# Substitutions at the interface of a minibinder with an Aeromicrobium core-binding domain protein

The starting design was a 90-residue minibinder that laid two helices against a largely helical surface of its target, a core-binding (CB) domain-containing protein from Aeromicrobium. All structures and binding effects were computed rather than measured, and may be mistaken.

Target sequence: MYFEEPGWPLIDDFFLRLAEGRKAETVRRYARVRLRLYDFLDVDDMTQWLDPDDATLLAAEREFVRDGALWTVLGLDGVLRCLPGFLTDDQLPTSAAEARMQVSVISRFVTDLRNRHLVPHEHWQSLLLARRAVMRARTHLDDERRRAVI

Starting design: MDAEEELEYALDEVLLFLLKNFGTGRGYEIEEIIDAIRSGSSDEEIIEALEELFDYFSNSKDGKISEEALEELRKKLEDAKKLYEKKKKR

A model of the two together, with the target as the first chain:
């Protein structure tokens, strides 16, 4: 059994803590984000977000395992490098409320990692690029709301 | 976005610029600033550390630091300082 780097438990733990004390509807919205995140991390094409060598390593590992290949070969840094992809139009749901929830959840995830000191110095560039992607996604969604309102 | 968030994103941009343009061979100075953030240093302390680093780079003759990169760093740091002063007035 490949139990991967701590990042899978860190994501599960984060969502458990995120749901504490929340209304059932909010918990269901968080759960939908979590399911989209795991599908993205396990299935999506990462070649845009990873160096060619890392993308090749990931593709090879995905031939052996259905789940967790990204964590196994690249760990938390791999997740952080790919998170900007999860915030693009291709990965954001078409519902504005669901899209804002997804960006908000990822914002809270990366802030949680920072505040708990889980990101080593050598991976801070990946952390900061993920935070930049959050800001850009929020700006994009705010711009879309402005254009859509009559 | 509130003043605290605006400042945080501005500081992120300074750090990203430093990591991308000065990180090779100079990572230890940048790591000290990251350590200060991780240890909970105040915004003022972080800005002072960044200003000291900027002054160090400005006086350096090692040839790895272009005038264009220094000017861009200066602009990003000035943006962060303006946002800090706005936050402080609240």
């Amino acid at each position: 059994m490949y139990f991967e780097e701590p990042g899978w438990p860190l994501i599960d733990d984060f969502f458990l803590r995120l749901a504490e004390g929340r209304k059932a509807e909010t918990v269901r919205r968080y759960a939908r984000v979590r399911l989209r995140l795991y599908d993205f991390l396990d299935v999506d094409d990462m070649t845009q977000w990873l160096d060619p060598d890392d993308a090749t390593l990931l593709a090879a590992e995905r031939e052996f395992v259905r789940d967790g290949a990204l964590w196994t070969v690249l760990g938390l840094d791999g997740v952080l490098r790919c998170l900007p992809g999860f915030l693009t139009d291709d990965q954001l749901p078409t519902s504005a409320a669901e899209a804002r929830m997804q960006v908000s959840v990822i914002s809270r995830f990366v802030t949680d990692l920072r505040n708990r000191h889980l990101v080593p110095h050598e991976h801070w560039q990946s952390l900061l690029l993920a935070r930049r992607a959050v800001m850009r996604a929020r700006t994009h969604l705010d711009d879309e709301r402005r254009r859509a309102v009559i | 976005m509130d003043a605290e968030e605006e400042l945080e994103y501005a500081l992120d941009e300074v750090l990203l610029f430093l990591l991308k343009n000065f990180g090779t061979g100079r990572g230890y100075e940048i790591e000290e600033i990251i350590d200060a953030i991780r240890s909970g240093s105040s915004d003022e302390e972080i800005i002072e550390a960044l200003e000291e680093l900027f002054d160090y780079f400005s006086n350096s003759k090692d040839g790895k630091i272009s005038e264009e990169a220094l000017e861009e760093l200066r602009k990003k740091l000035e943006d962060a300082k303006k946002l800090y002063e706005k936050k402080k007035k609240r």

On the binder's first helix, Glu5 formed a salt bridge with target Arg138, Glu8 and Asp12 with Arg131, and Glu13 with Arg132. Tyr9 rested on target Met135, while Leu15, Leu16 and Leu19 together covered Gln125, Leu128 and Leu129. The second helix presented Glu31, Ile34 and Arg38 to a patch formed by target His117, His121 and Trp124. Throughout, residues numbered above 100 belong to the target and the others to the binder.

## The two contact helices

The first variant combined Glu8→Asp and Leu19→Val, shortening side chains that had paired with Arg131 and lain against Gln125, respectively. In terms of predicted binding, it improved on the starting design and became the current lead. Asp8 only grazed Arg131 and Val19 stayed on Gln125, while Asp12 settled against Arg131 and Thr24 against His121. The shorter side chains may have allowed closer seating, although their contributions could not be separated.

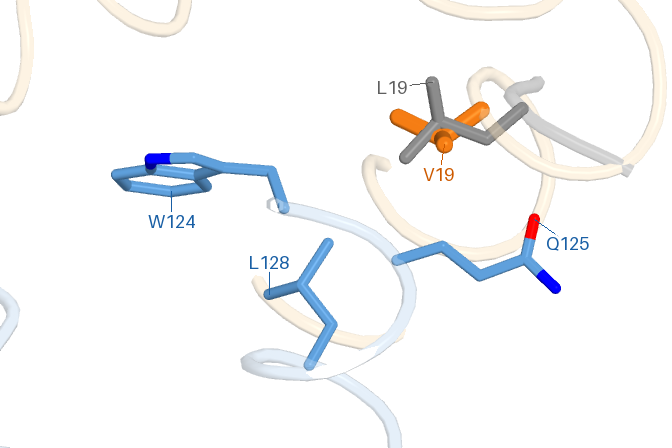
Leu19→Val beside target Trp124, Gln125 and Leu128, with the old side chain in gray, the new one in orange and target residues in blue. In every panel, a dashed line is a polar contact in that particular model; only those that persist from model to model count as bonds in the text.

Arg38→Trp replaced a residue that contacted His117 and Trp124 and made a backbone hydrogen bond to His117. Modelling indicated a probable impairment, and the current lead was kept. The tryptophan met Arg114, Trp124, Leu127 and Leu128, but the binder shifted, losing its hold on His117 and the contact between Ile34 and His121. Accommodating the ring apparently cost more than it returned in this setting.

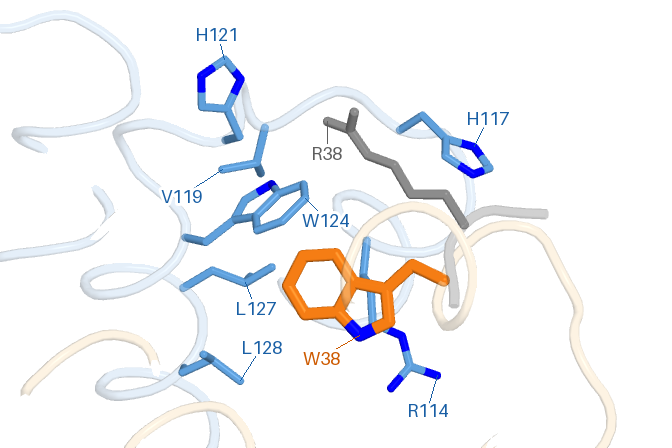
Arg38→Trp among target residues including Arg114, His117 and Trp124.

Lys20→Gln and Glu31→Ile were made together. Lys20 had touched Gln125 near the similarly charged Arg132, and Glu31 had rested on His121. The predicted outcome was a gain of affinity, and both were carried forward. The new residues kept the same packing partners, and Arg38 gained a hydrogen bond to His121. Relief of charge repulsion, a more hydrophobic neighbour for the histidine, or both could have been responsible.

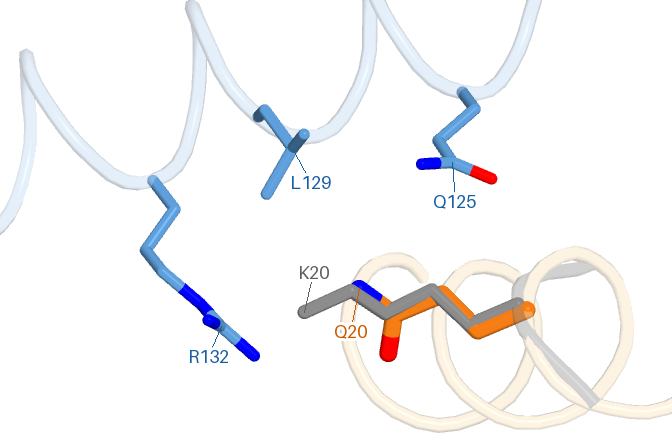
Lys20→Gln with target Gln125, Leu129 and Arg132.

Ile37→Lys altered a side chain lying against Trp124. The computed binding outlook was strongly negative relative to the current lead. The lysine left Trp124 and sat near Arg114, while Thr24, Asp35 and Arg38 all lost interactions with His121. Exchanging hydrophobic contact for repulsion probably outweighed a new salt bridge between Asp12 and Arg114.

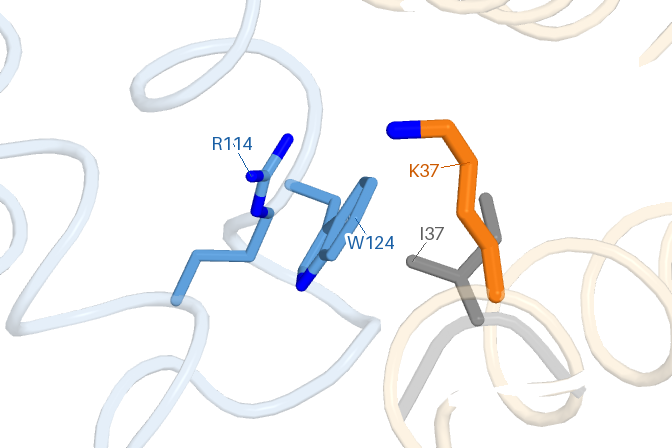
Ile37→Lys beside target Arg114 and Trp124.

Glu13→Met and Leu15→Ile changed the salt-bridge partner of Arg132 and a leucine that only brushed Trp124 and Leu128. This variant was predicted to leave the binder much less able to bind, and was set aside. Met13 lay against Arg132 without balancing its charge, Ile15 contacted Leu128, and Ile34 lost both His121 and Trp124. The missing salt bridge was a plausible cause, as was the β-branched side chain at position 15.

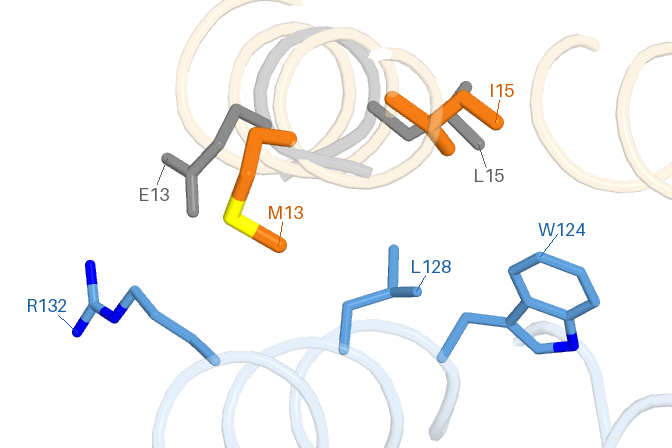
Leu15→Ile and Glu13→Met with target Trp124, Leu128 and Arg132.

Arg38→Gln replaced an arginine that now engaged both His117 and His121. For modelled binding, this was an advance on the current lead, and it was adopted. Gln38 gave up the hydrogen bond to His121 but preserved the packing and backbone bond at His117, and also reached Trp124. The benefit may have come from removing positive charge near an arginine-rich surface without dislodging the helix.

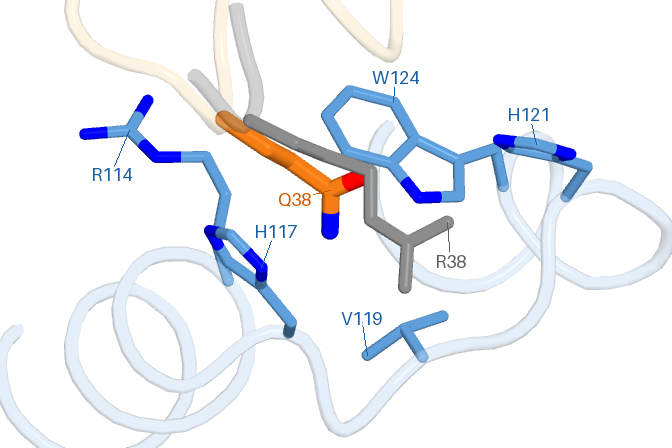
Arg38→Gln among target residues including His117, His121 and Trp124.

Tyr9→Phe and Leu15→Gln were then paired. Tyr9 had touched Met135, and Leu15 now rested on Trp124 and Leu128. The calculations pointed to a probable weakening of binding, so neither was retained. Phe9 stayed on Met135, and Gln15 hydrogen-bonded to Trp124 while still touching Leu128, but Gln20 parted from Gln125. A polar amide may have suited this hydrophobic patch poorly, though the missing tyrosine hydroxyl could also have mattered.

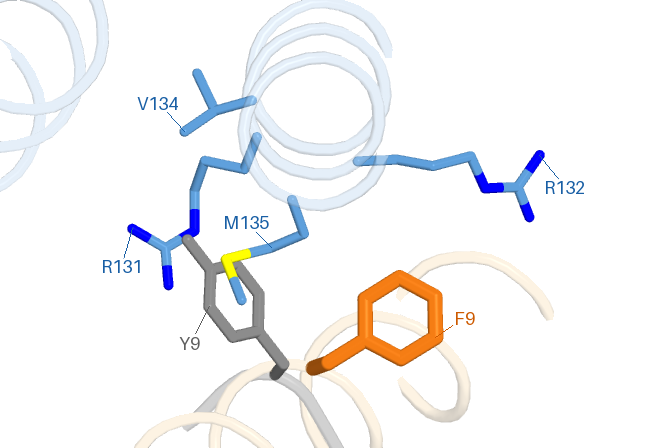
Tyr9→Phe with target Arg131, Arg132, Val134 and Met135.

## The second helix against target His121 and Trp124

Ile34→Gln changed a residue in contact with both His121 and Trp124. A gain of affinity was predicted, and the variant became the current lead. Gln34 kept both contacts and added a hydrogen bond to the His121 backbone, while Thr24 lost its own bond to that backbone. Ile37 and Gln38 also reached Arg114, and Leu16 reached Gln125. Glutamine seemed to provide a directional anchor without sacrificing packing.

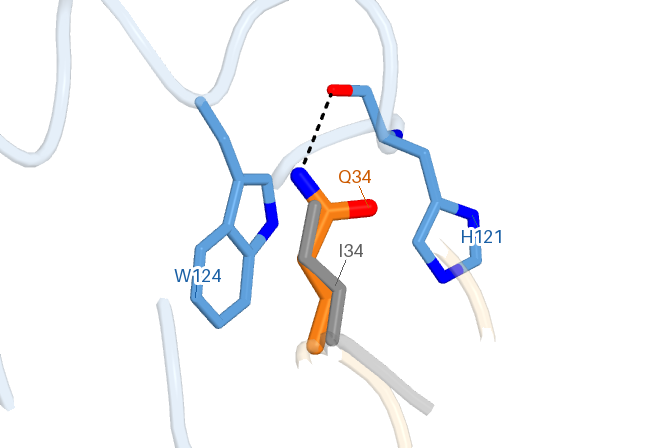
Ile34→Gln beside target His121 and Trp124.

Gln34→Ala and Gln38→Trp together replaced that glutamine and the one contacting Arg114, His117 and Trp124. The outlook for binding, as modelled, was much poorer. Ala34 touched only Trp124, whereas Trp38 met Arg114, Trp124 and Leu127. Neither held a histidine, and Asp35 also lost its bond to His121. These losses probably outweighed new salt bridges from Asp8, but this variant alone could not apportion the effect.

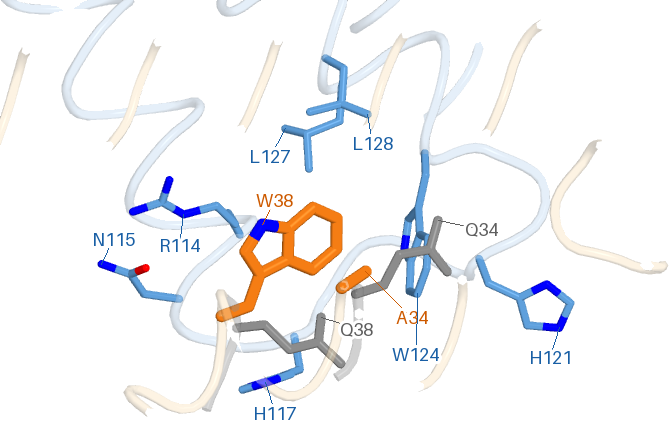
Gln38→Trp and Gln34→Ala with target residues including Arg114, His117, His121 and Trp124.

Gln34→Phe put an aromatic ring in place of the amide bonded to the His121 backbone. The resulting binder was expected to be far less able to bind than the current lead. Phe34 lay on Trp124 and Leu128, away from His121, while Leu15, Ile37 and Gln38 all lost Trp124. The ring appeared both to forfeit the anchor and to crowd out its neighbours.

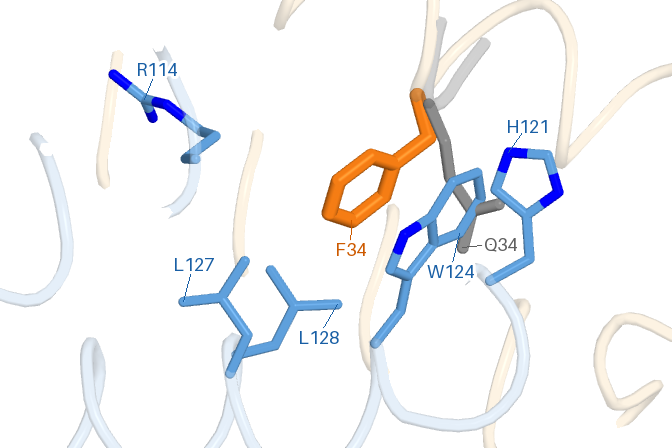
Gln34→Phe among target residues including His121, Trp124 and Leu128.

Gln38→Trp was next made alone, replacing the glutamine against Arg114, His117 and Trp124. In terms of predicted binding, it was neither a gain nor a loss, and Gln38 stayed. Trp38 exchanged the backbone bond to His117 for one to Arg114 and spread across Val119, Trp124, Leu127 and Leu128, while Val19 and Gln20 left Gln125. Gains on one helix may have cancelled losses on the other. Tryptophan had fared worse against arginine earlier, suggesting that its effect depended on the surrounding sequence.

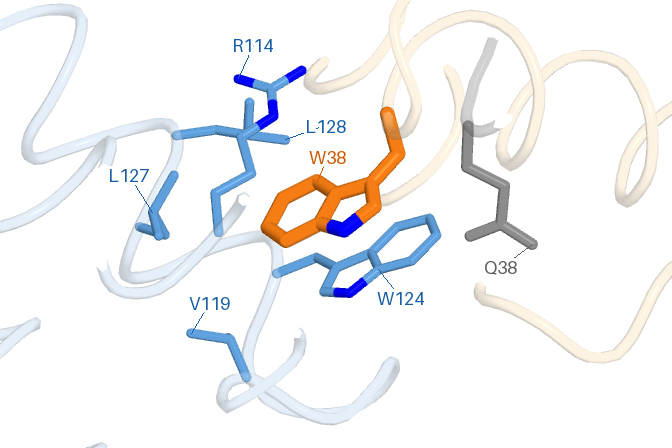
Gln38→Trp near target Arg114, Val119 and Trp124, with the old binder laid onto the new pose.

Asp35→His replaced a hydrogen-bond partner of His121. The prediction was a probable impairment, and the aspartate was kept. His35 made no stable contact with the target, and Gln34 lost its bond to the His121 backbone. A new hydrogen bond from Gln38 to Trp124 apparently did not compensate.

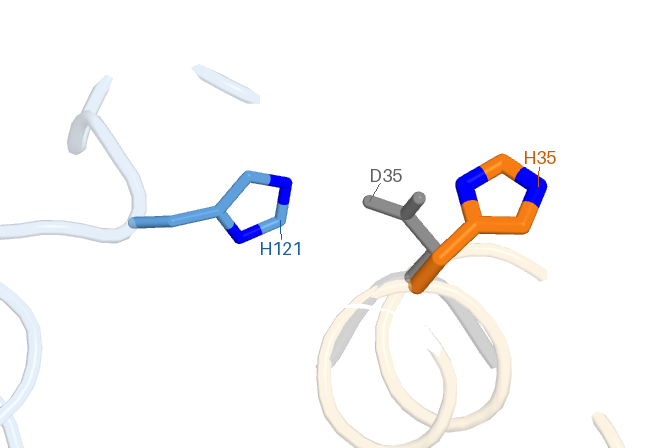
Asp35→His beside target His121.

Gln38→Trp, at the contact with Arg114, His117 and Trp124, was then combined with Ile65→Leu, in a binder loop with no persistent target contact. The predicted outcome was a loss of affinity relative to the current lead. Leu65 likewise found no partner, and the interface changed just as it had with Trp38 alone. This implicated the loop substitution, although the contacts did not explain its effect.

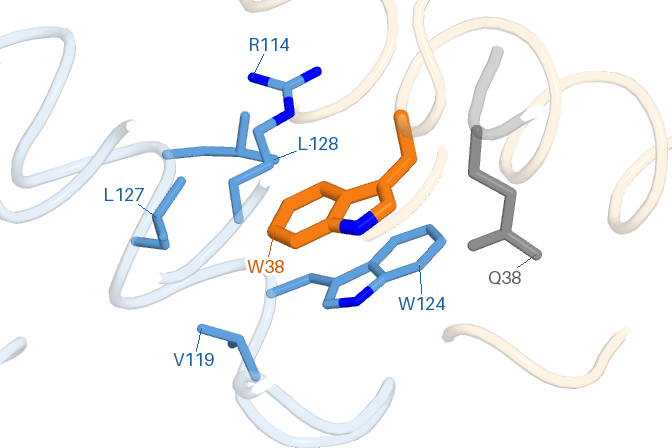
Gln38→Trp near target Arg114, Trp124 and Leu127, with the old binder superposed on the new pose.

Gln34→Ala, on its own, shortened the side chain spanning His121 and Trp124. Its computed binding outlook was strongly negative. Ala34 retained only Trp124, and Leu15, Gln20 and Ile37 each lost a contact. Since Gln38→Trp alone had been roughly neutral, the alanine probably accounted for most of the loss when the two were combined.

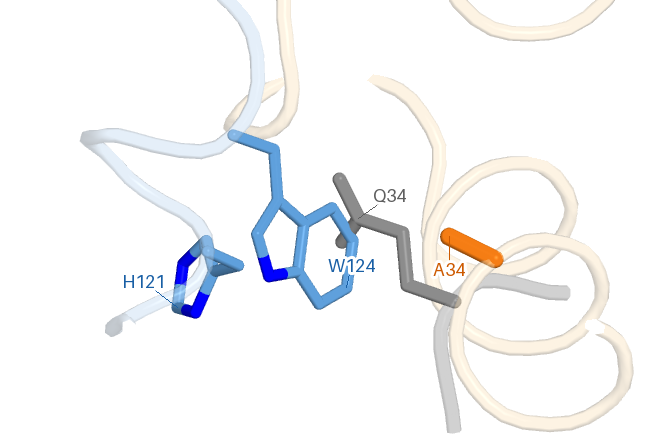
Gln34→Ala with target His121 and Trp124.

## The aspartates facing target Arg131 and His121

Asp12→Met changed a residue that lay against Leu128 and formed a salt bridge with Arg131. The variant was expected to bind far less well than the current lead. Met12 touched both residues but could not pair charges, and Gln34 lost its bond to the His121 backbone. Although Asp8 gained salt bridges to Arg114 and Arg131, an acid at position 12 itself seemed to matter.

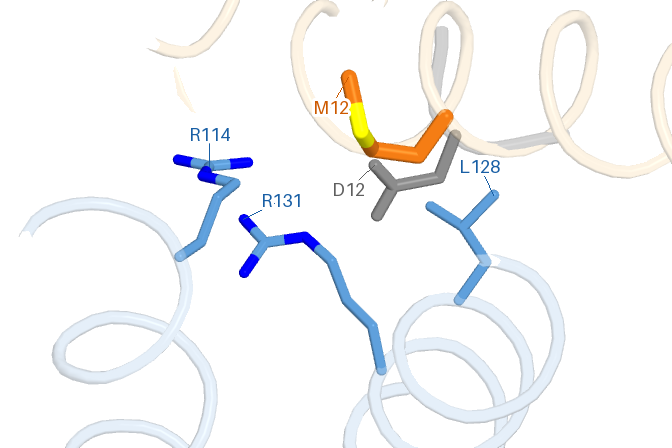
Asp12→Met with target Arg114, Leu128 and Arg131.

Asp35→Ser exchanged the carboxylate bonded to His121 for a hydroxyl. In terms of predicted binding, it was a step backward and was not retained. Ser35 still hydrogen-bonded to His121, but Gln34 switched from that residue's backbone to its side chain. Both replacements of Asp35 thus disrupted the same backbone bond, suggesting that aspartate helped maintain its geometry.

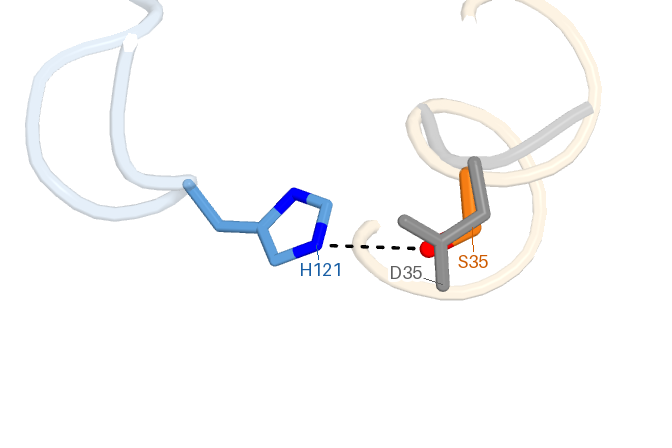
Asp35→Ser beside target His121.

## The interface as a whole

The best design carried Glu8→Asp, Leu19→Val, Lys20→Gln, Glu31→Ile, Ile34→Gln and Arg38→Gln. It was predicted to bind far better than the starting design, and its interface was modelled with confidence.

Final design: MDAEEELDYALDEVLLFLVQNFGTGRGYEIIEIQDAIQSGSSDEEIIEALEELFDYFSNSKDGKISEEALEELRKKLEDAKKLYEKKKKR

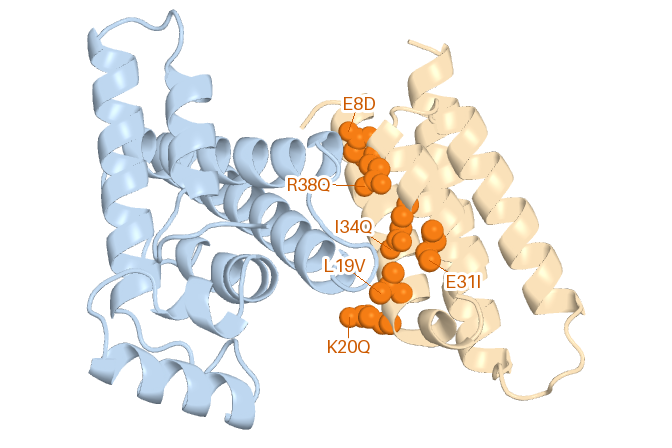
The final complex, with the target in pale blue, the binder in pale orange and side chains that differ from the start as orange spheres.

On the binder's first helix, the predictions favored acids facing the target's arginines, most clearly Asp12 at Arg131 and probably Glu13 at Arg132. Leucine at 15, valine at 19 and neutral glutamine at 20 suited the surface from Trp124 to Leu128, although these preferences, like those for Asp8 and Ile31, rested on paired substitutions. Glu5 and Leu16 contributed contacts but were never varied.

On the second helix, the predictions favored Gln34 bonded to the His121 backbone, Asp35 beside it, hydrophobic Ile37 on Trp124, and uncharged Gln38 at His117, where tryptophan offered no advantage. They argued against positive charge near Arg114, loss of the acids at 12 or 35, and either a very small or an aromatic side chain at 34.